# Changes to a minibinder against the PAZ domain of rice argonaute 12

The target was the PAZ domain of protein argonaute 12 from Oryza sativa subsp. japonica.

Target sequence: PVMDFAVQYLNIRDVSRRLSDQDRIKLKKALKGVQIVATHWKEKSIRYKITGIPSAPMNELMFDLDGNRISVVQYFKKQYNYSLKHVNWPCLQAGSDSRPKYLPMEVCSILE

Starting binder sequence: MSAREILKETMRRLLRAKDYEAQERIIREMLREMARNLSREEYEKYVRIVKKSPNISQFDLLELMLRKAGFDDIAEELRRQ

Predicted complex (target, then binder):
């Protein structure tokens, strides 16, 4: 799981706290280009390639759903009935910067 | 081909896809088929749905299209996958 890698790689002792920007950048460098799979319902077994880690934590990261702004945390609750645990952590980004897809680290596993 | 048939075939293709790049290709092909078979007004409705939801998964995008088109039976089939 990506969360287990991140905790070990950064030597994190308290996963409830927001990552420092230094740790986020370190993690981004380690993960860019890595293939992952999402483990939640509809996206299990779909492979993504990590293109970045946005600076906003999941509870503050907003995107458009059918013309409405919604956070990643709200989306996962609404769409998948999934209460994300680590709301102060950033998402993984896949896809281009013009059409990014945001994937919570806690629902992703490293492939290979 | 009708919108219903195009969307149902797109569902089958997405369920077989293995990675995000394949899913993107399937959606682009769906839109091309819609452009060939549907009225301009109906086609542009689907294009607007894609533009208004650029960050959701392709499965969720398809479900949104199915619900807006009134094909809730197919949307329920997709959710059961």
């Amino acid at each position: 799981p990506v969360m287990d890698f991140a905790v070990q790689y950064l030597n994190i002792r308290d996963v409830s706290r927001r990552l420092s920007d230094q740790d986020r950048i370190k993690l981004k460098k380690a993960l860019k280009g890595v293939q992952i799979v999402a483990t939640h319902w509809k996206e299990k077994s779909i492979r993504y390639k990590i293109t970045g880690i946005p600076s906003a934590p999941m509870n503050e990261l907003m995107f458009d759903l059918d013309g409405n702004r919604i956070s990643v945390v709200q989306y996962f609750k609404k769409q998948y009935n999934y209460s994300l645990k680590h709301v102060n952590w950033p998402c993984l980004q896949a896809g281009s910067d013009s059409r990014p897809k945001y994937l919570p680290m806690e629902v992703c596993s490293i492939l290979e | 081909m009708s919108a219903r048939e195009i969307l149902k075939e797109t569902m089958r293709r997405l369920l077989r896809a293995k990675d995000y790049e394949a899913q993107e290709r399937i959606i682009r092909e769906m839109l091309r088929e819609m452009a060939r078979n549907l009225s301009r007004e109906e086609y542009e409705k689907y294009v607007r749905i894609v533009k208004k939801s650029p960050n959701i998964s392709q499965f969720d995008l398809l479900e949104l299209m199915l619900r807006k088109a009134g094909f809730d039976d197919i949307a329920e089939e997709l959710r059961r996958q």

All structures and binding effects here were computed, not measured.

## Asp19 to Ser, Lys52 to Arg and Gln81 to Asn

The complex bearing Asp19 to Ser, Lys52 to Arg and Gln81 to Asn was likely no different in strength from that of the starting binder. Ser19 still lay against target Arg47 but could not form a salt bridge. Arg52 kept the backbone hydrogen bond to target Asp66 and lost the one to Gly67, while Asn81 only grazed the target. The starting binder remained the template, the best design so far and the base for further changes.

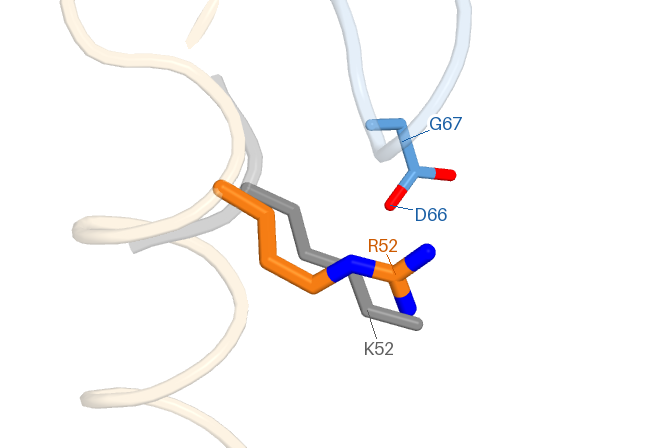
Lys52 to Arg beside target Asp66 and Gly67, with the old side chain gray, the new one orange and target residues blue. Only one of the repeated predictions is pictured each time, with dashes for its possible hydrogen bonds; the text counts only contacts that most of the models share.

## Asp19 to Ser

The Asp19 to Ser variant was predicted to bind as tightly as the template. Serine again kept the packing against target Arg47 without the salt bridge, suggesting that this charge pair added little. The change was not kept.

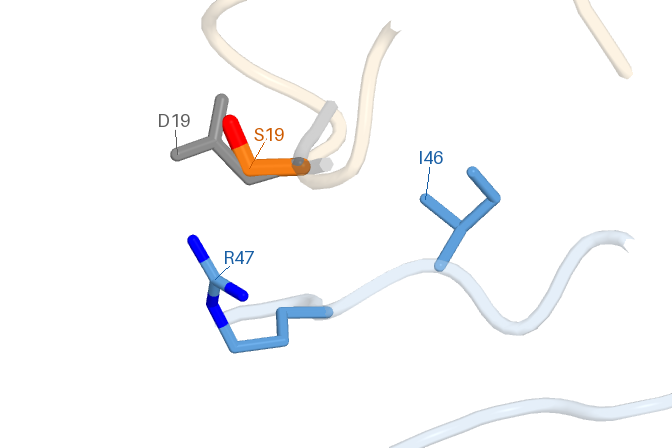
Asp19 to Ser beside target Ile46 and Arg47.

## Lys52 to Arg, Pro54 to Arg and Ile56 to Ser

With Lys52 to Arg, Pro54 to Arg and Ile56 to Ser, the binder was expected to bind less tightly. Arg52 preserved its backbone bonds. Arg54 bonded to the backbone of target Ser98 but brought a positive charge close to target Arg99, and Ser56 gave up the isoleucine's packing against target Leu65 and Tyr75. Either the repulsion or the lost packing could have contributed.

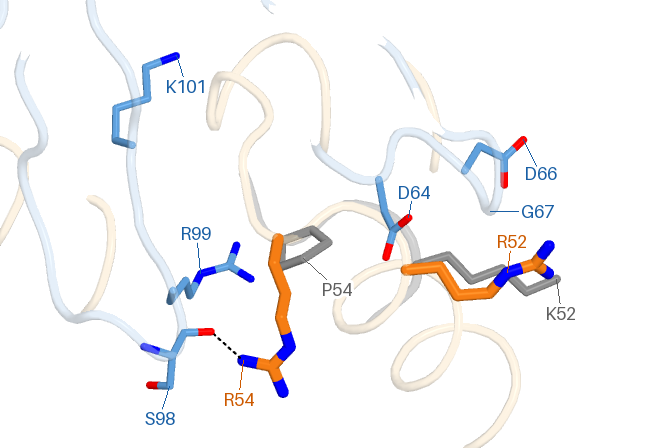
Lys52 to Arg and Pro54 to Arg near target Asp66, Gly67, Ser98 and Arg99.

## Lys18 to Glu, Lys51 to Arg and Phe59 to Leu

Lys18 to Glu, Lys51 to Arg and Phe59 to Leu were modeled together and appeared to enhance binding. Glu18 kept the backbone hydrogen bond with target Arg47 and added a salt bridge to it. Arg51 only brushed target Arg99, and Leu59 lost the ring's contact with target Ile46. The charge reversal was the most plausible cause, though it was not tested alone. All three changes entered the template.

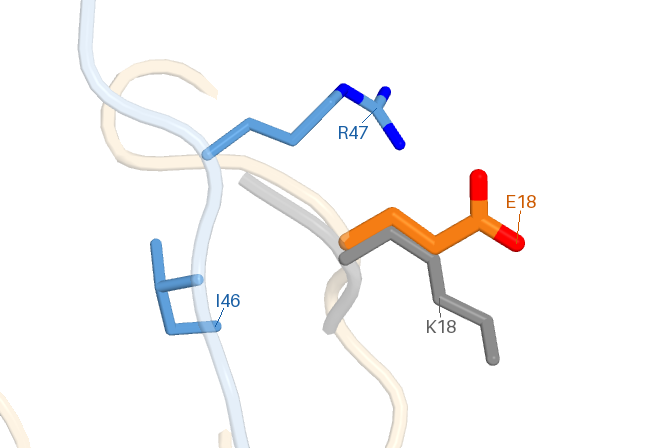
Lys18 to Glu beside target Ile46 and Arg47.

## Tyr20 to Asn, Ile56 to Gly and Gln81 to Asn

The variant with Tyr20 to Asn, Ile56 to Gly and Gln81 to Asn was predicted to bind less strongly. Asn20 held on to target Arg47 and Tyr48 but not Lys101. Gly56 had no side chain to lay against target Phe63, Leu65 and Tyr75, and binder Lys52 and Ser53 lost their bonds to target Asp66. Glycine may have loosened this loop, outweighing a new backbone bond from Asn81 to target Lys42.

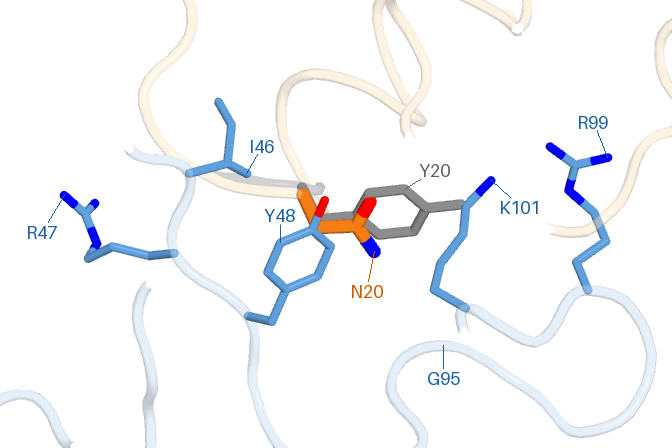
Tyr20 to Asn near target Arg47, Tyr48 and Lys101.

## Ile56 to Ala

The modeled complex bearing Ile56 to Ala was likely as tight as the template's. Alanine only grazed target Phe63, Leu65 and Tyr75, where isoleucine had packed, while binder Ser53 and Pro54 gained contacts nearby. A large hydrophobic side chain thus seemed dispensable, perhaps because its neighbors compensated. The template kept Ile56.

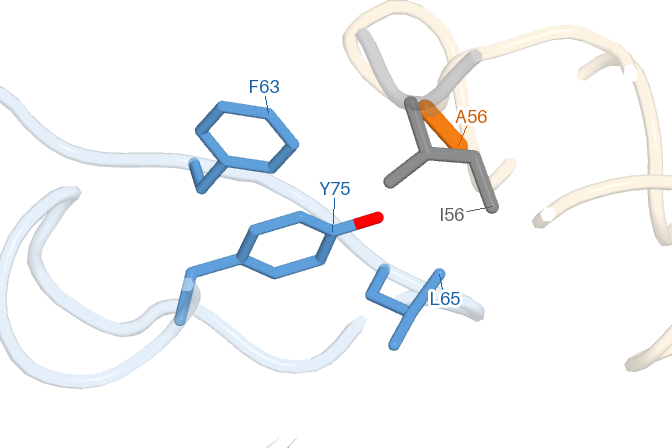
Ile56 to Ala facing target Phe63, Leu65 and Tyr75.

## Tyr20 to Asp

The Tyr20 to Asp variant was computed to bind more tightly than the template. Aspartate kept the backbone bond with target Arg47 and the packing against Tyr48, but lost the ring's contact with target Lys101. These contacts did not explain the gain, although a negative charge may have suited a site near two basic target residues. Asp20 was carried forward.

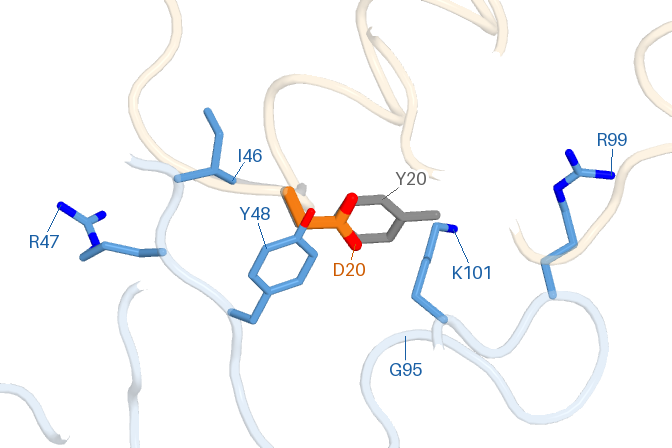
Tyr20 to Asp near target Arg47, Tyr48 and Lys101.

## Asp19 to Ser, between Glu18 and Asp20

With Asp19 to Ser, the updated binder was expected to bind just as tightly. The salt bridge to target Arg47 disappeared again, but the packing stayed and binder Glu18 still paired with that arginine. The template was unchanged.

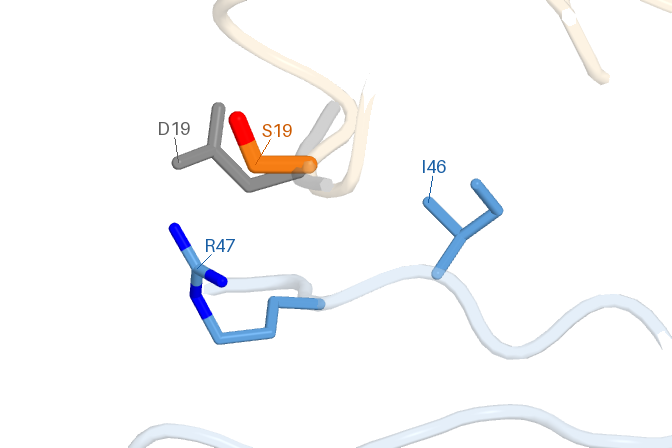
Asp19 to Ser next to target Ile46 and Arg47.

## Ser53 to Tyr

Ser53 to Tyr, when modeled, appeared to impair binding. The tyrosine kept this loop position's hydrogen bonds and added contacts with target Leu65 and Asp66. However, binder Lys52 came away from target Asp66, and binder Ile56 from target Leu65. The ring seemed to gain its contacts by displacing its neighbors.

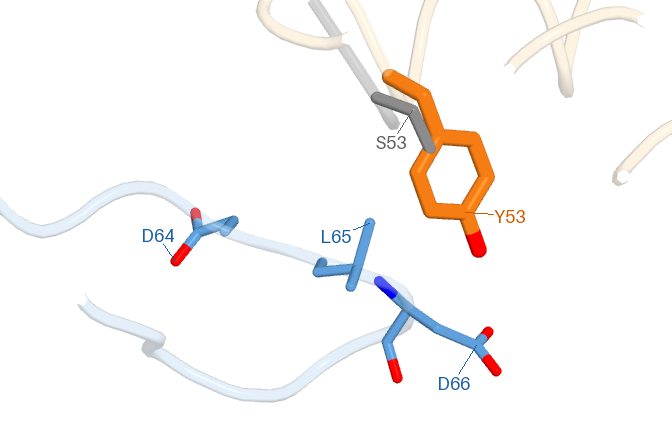
Ser53 to Tyr beside target Asp64, Leu65 and Asp66.

## Leu59 to Phe

The Leu59 to Phe variant was predicted to bind as strongly as the template. In the fourth helix, the restored phenylalanine rested against target Lys44 and Ile46, whereas leucine had rested against target Trp41. Either side chain seemed acceptable, suggesting that this position had not driven the earlier gain. Leu59 stayed.

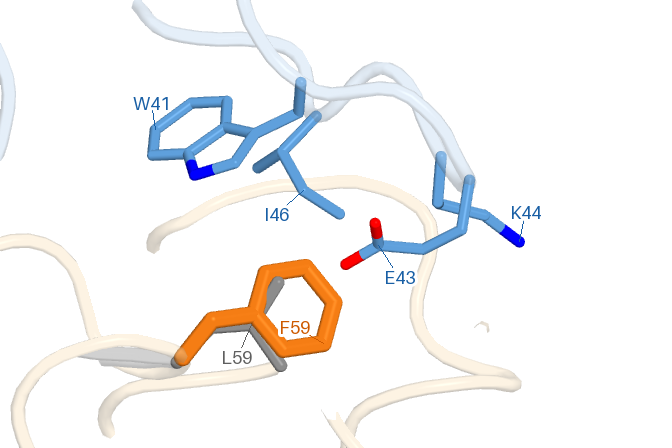
Leu59 to Phe near target Trp41, Lys44 and Ile46.

## Asp19 to Ser, Lys52 to Arg and Gln81 to Asn on the updated template

The computed complex bearing Asp19 to Ser, Lys52 to Arg and Gln81 to Asn was likely no tighter or looser than the template's. Ser19 dropped the salt bridge to target Arg47, Arg52 added a hydrogen bond to the backbone of target Asp66, and Asn81 hardly reached the target. The set was not adopted.

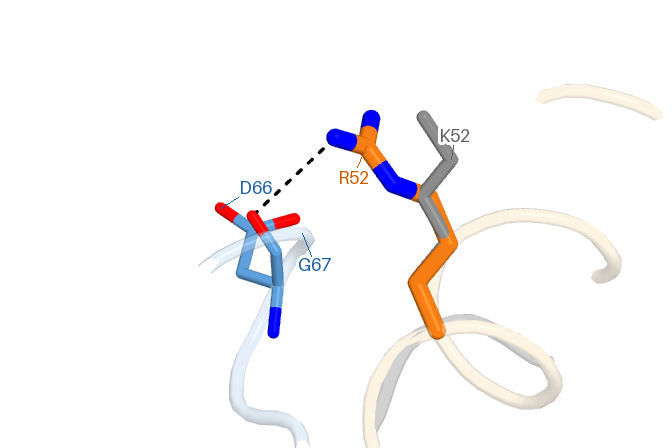
Lys52 to Arg next to target Asp66 and Gly67.

## Val50 to Gln, Lys52 to Phe and Asn55 to Tyr

The variant with Val50 to Gln, Lys52 to Phe and Asn55 to Tyr was predicted to bind far less tightly than the template. The three positions lost their hydrogen bonds to target Arg99, Asp66 and Pro100, respectively. Phe52 spread over target Asp64 to Asp66, and Tyr55 reached target Leu61 and Val72. The added packing apparently could not replace those bonds, though no single change could be blamed.

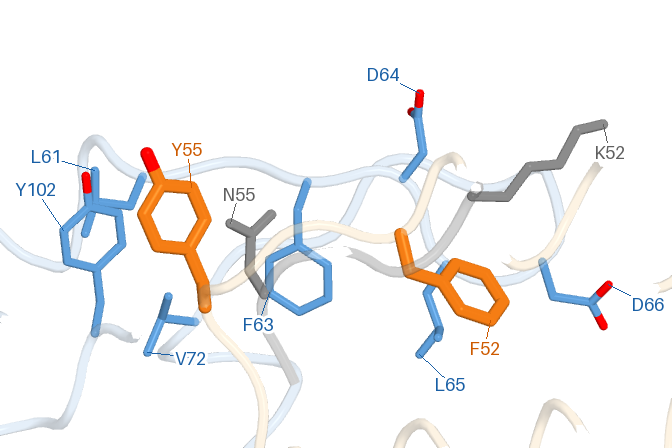
Asn55 to Tyr and Lys52 to Phe among target Leu61, Phe63, Asp66, Val72 and Tyr102.

## Ser53 to Phe

With Ser53 to Phe, the binder was expected to bind far less tightly. Phenylalanine touched target Leu65 but lost the hydrogen bonds to target Asp66 and Arg99, and binder Lys52 again let go of Asp66. Bulk seemed to disturb this loop, and unlike tyrosine, this ring had no hydroxyl to offer in return.

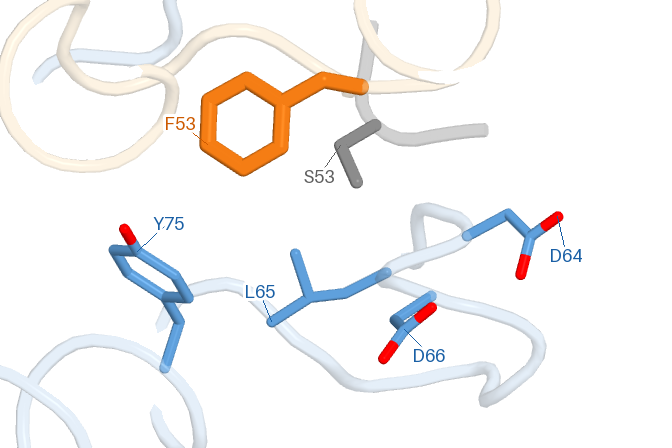
Ser53 to Phe near target Leu65, Asp66 and Tyr75.

## Asp20 to Val, Gln23 to Leu and Arg48 to Lys

This design modeled Asp20 to Val, Gln23 to Leu and Arg48 to Lys, which appeared to impair binding severely. In the template, Asp20 had met target Arg47 and Tyr48, Gln23 had lain against target Ile46, and binder Arg48 had made no lasting contact. The variant could not be placed reliably on the target, so its contacts offered no explanation.

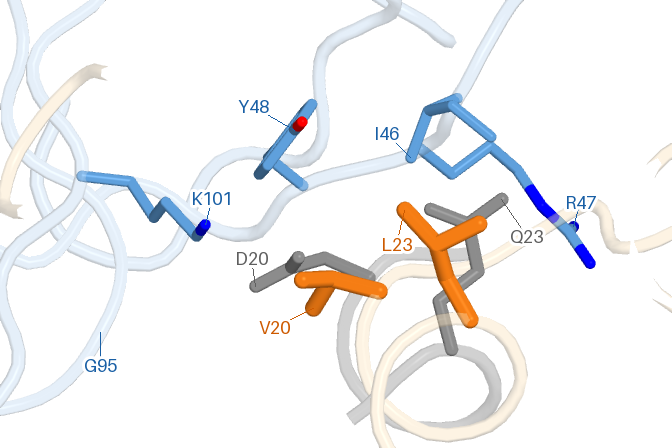
Asp20 to Val and Gln23 to Leu with target Ile46, Arg47, Tyr48 and Lys101.

## Pro54 to Trp, Leu61 to Asp and Leu64 to Arg

The variant with Pro54 to Trp, Leu61 to Asp and Leu64 to Arg was predicted to bind much less strongly. Where proline had made only light contact, Trp54 settled against target Met62, Phe63, Pro100 and Tyr102. Binder Arg64 touched target Leu65 instead of Asp66, and binder Asp61 stayed peripheral. Binder Lys52 and Ser53 both lost their bonds to target Asp66, which may again have outweighed new aromatic packing.

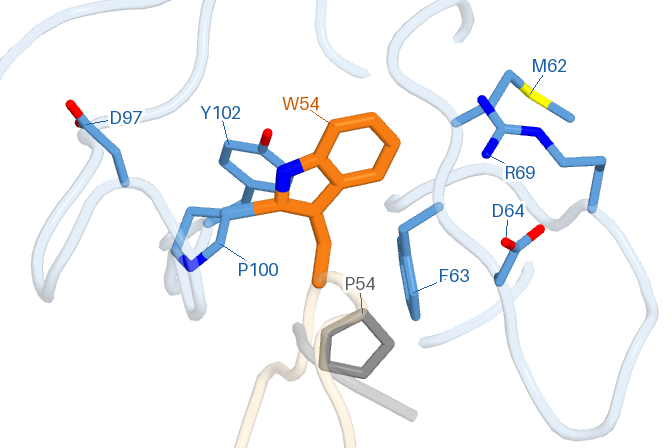
Pro54 to Trp among target Met62, Phe63, Pro100 and Tyr102.

## Glu18 to Leu, Ser53 to His and Lys68 to Asn

The modeled complex bearing Glu18 to Leu, Ser53 to His and Lys68 to Asn was likely far looser than the template's. The changes removed the charges that had paired with target Arg47 and Asp66 and put another ring at binder position 53. Any of these could have mattered, but the predicted arrangement was too uncertain to interpret.

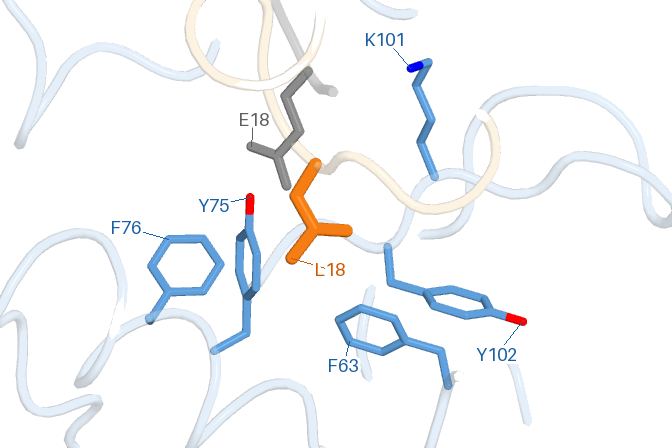
Glu18 to Leu, with the old binder laid onto the new pose, near target Phe63, Tyr75 and Tyr102.

## Glu18 to Pro, Pro54 to Arg and Asn55 to Ser

The variant with Glu18 to Pro, Pro54 to Arg and Asn55 to Ser was computed to bind less tightly than the template. Pro18, which lacks both a charge and a backbone NH, lost the salt bridge and backbone bond to target Arg47, and binder Asp19 lost its salt bridge too. Ser55 reproduced the asparagine's contacts and Arg54 only skimmed the surface, so Pro18 was the likeliest cause, though not an isolated one.

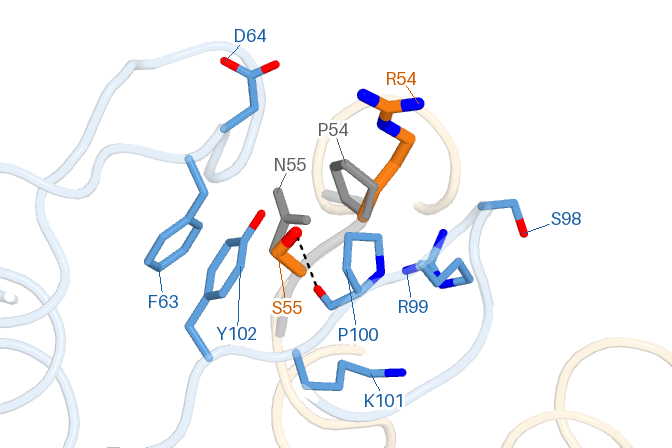
Asn55 to Ser and Pro54 to Arg near target Phe63, Arg99, Pro100 and Tyr102.

## Lys52 to Arg, Leu66 to Ala and Gln81 to Asn

With Lys52 to Arg, Leu66 to Ala and Gln81 to Asn, the binder was expected to bind more tightly. Arg52 held target Asp66 as lysine had, and the terminal Asn81 formed backbone hydrogen bonds with target Lys42 and Glu43, which glutamine had only brushed. Binder position 66 had no lasting target contact before or after. Arg52 and Asn81 had brought no gain alongside Ser19, so keeping Asp19 or an indirect effect of Ala66 may have mattered. All three changes entered the template.

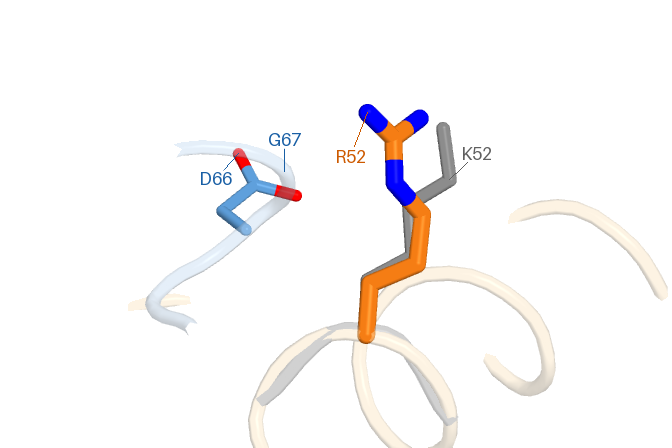
Lys52 to Arg facing target Asp66 and Gly67.

## Ser57 to Glu

Ser57 to Glu, as modeled, appeared to leave binding unaffected. Glutamate stayed against target Trp41 and added hydrogen bonds to target His40 and Tyr48. Losses elsewhere, including the bond from binder Asn81 to target Glu43, may have offset them. The change was not kept.

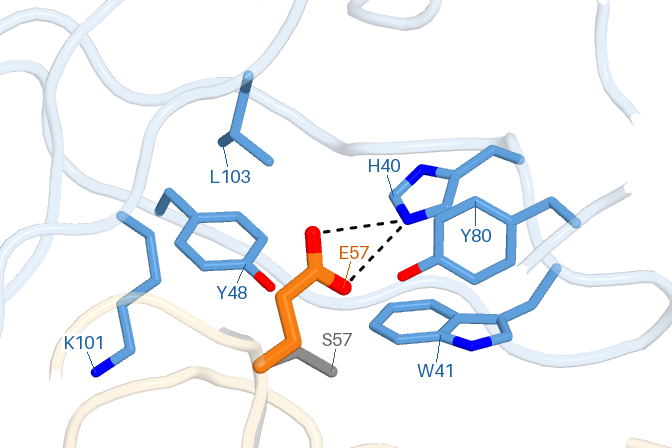
Ser57 to Glu near target His40, Trp41 and Tyr48.

## The final design and what the predictions favored

The best design carried Lys18 to Glu, Tyr20 to Asp, Lys51 to Arg, Lys52 to Arg, Phe59 to Leu, Leu66 to Ala and Gln81 to Asn. It was predicted to bind far better than the starting binder, with a confidently modeled interface.

Final binder sequence: MSAREILKETMRRLLRAEDDEAQERIIREMLREMARNLSREEYEKYVRIVRRSPNISQLDLLELMARKAGFDDIAEELRRN

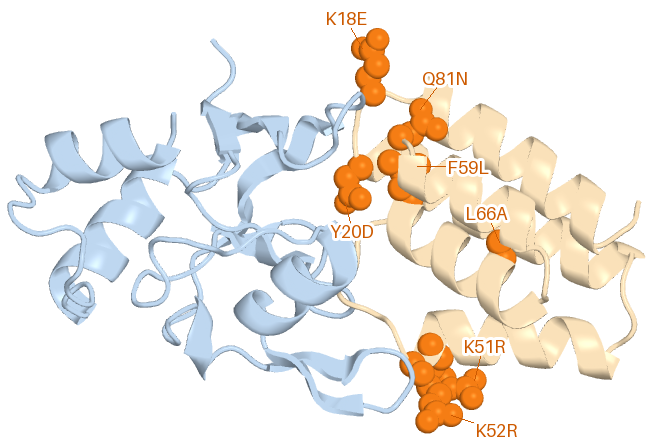
The final complex, with the target pale blue, the binder pale orange and side chains that differ from the start as orange spheres.

The predictions favored an acidic stretch at binder positions 18 to 20, with backbone hydrogen bonds to target Arg47. Asp20 was the only change to improve predicted binding on its own. Glu18 supplied a salt bridge, while position 19 tolerated serine.

They also favored keeping binder positions 52 to 56 seated along target Phe63 to Asp66. This meant lysine or arginine at 52 and a small serine at 53, both bonded to the backbone of target Asp66, and a compact polar side chain at 55 reaching target Pro100. Isoleucine or alanine served at 56. The final interface also used binder Asp60 against target Tyr75 and Tyr80, binder Lys68 against target Asp66, and the backbone of binder Asn81 against target Lys42 and Glu43, though none of these was tested alone. Positions 57 and 59 accepted the alternatives tried.

The clearest thing to avoid was an aromatic ring at binder position 53. Designs with rings at 52, 54 or 55, arginine at 54, glycine or serine at 56, or nonpolar replacements for Glu18 or Asp20 were also predicted to be weaker, although those changes came only in combinations. Added packing never improved the prediction when the backbone bond from position 52 to target Asp66 was lost with it.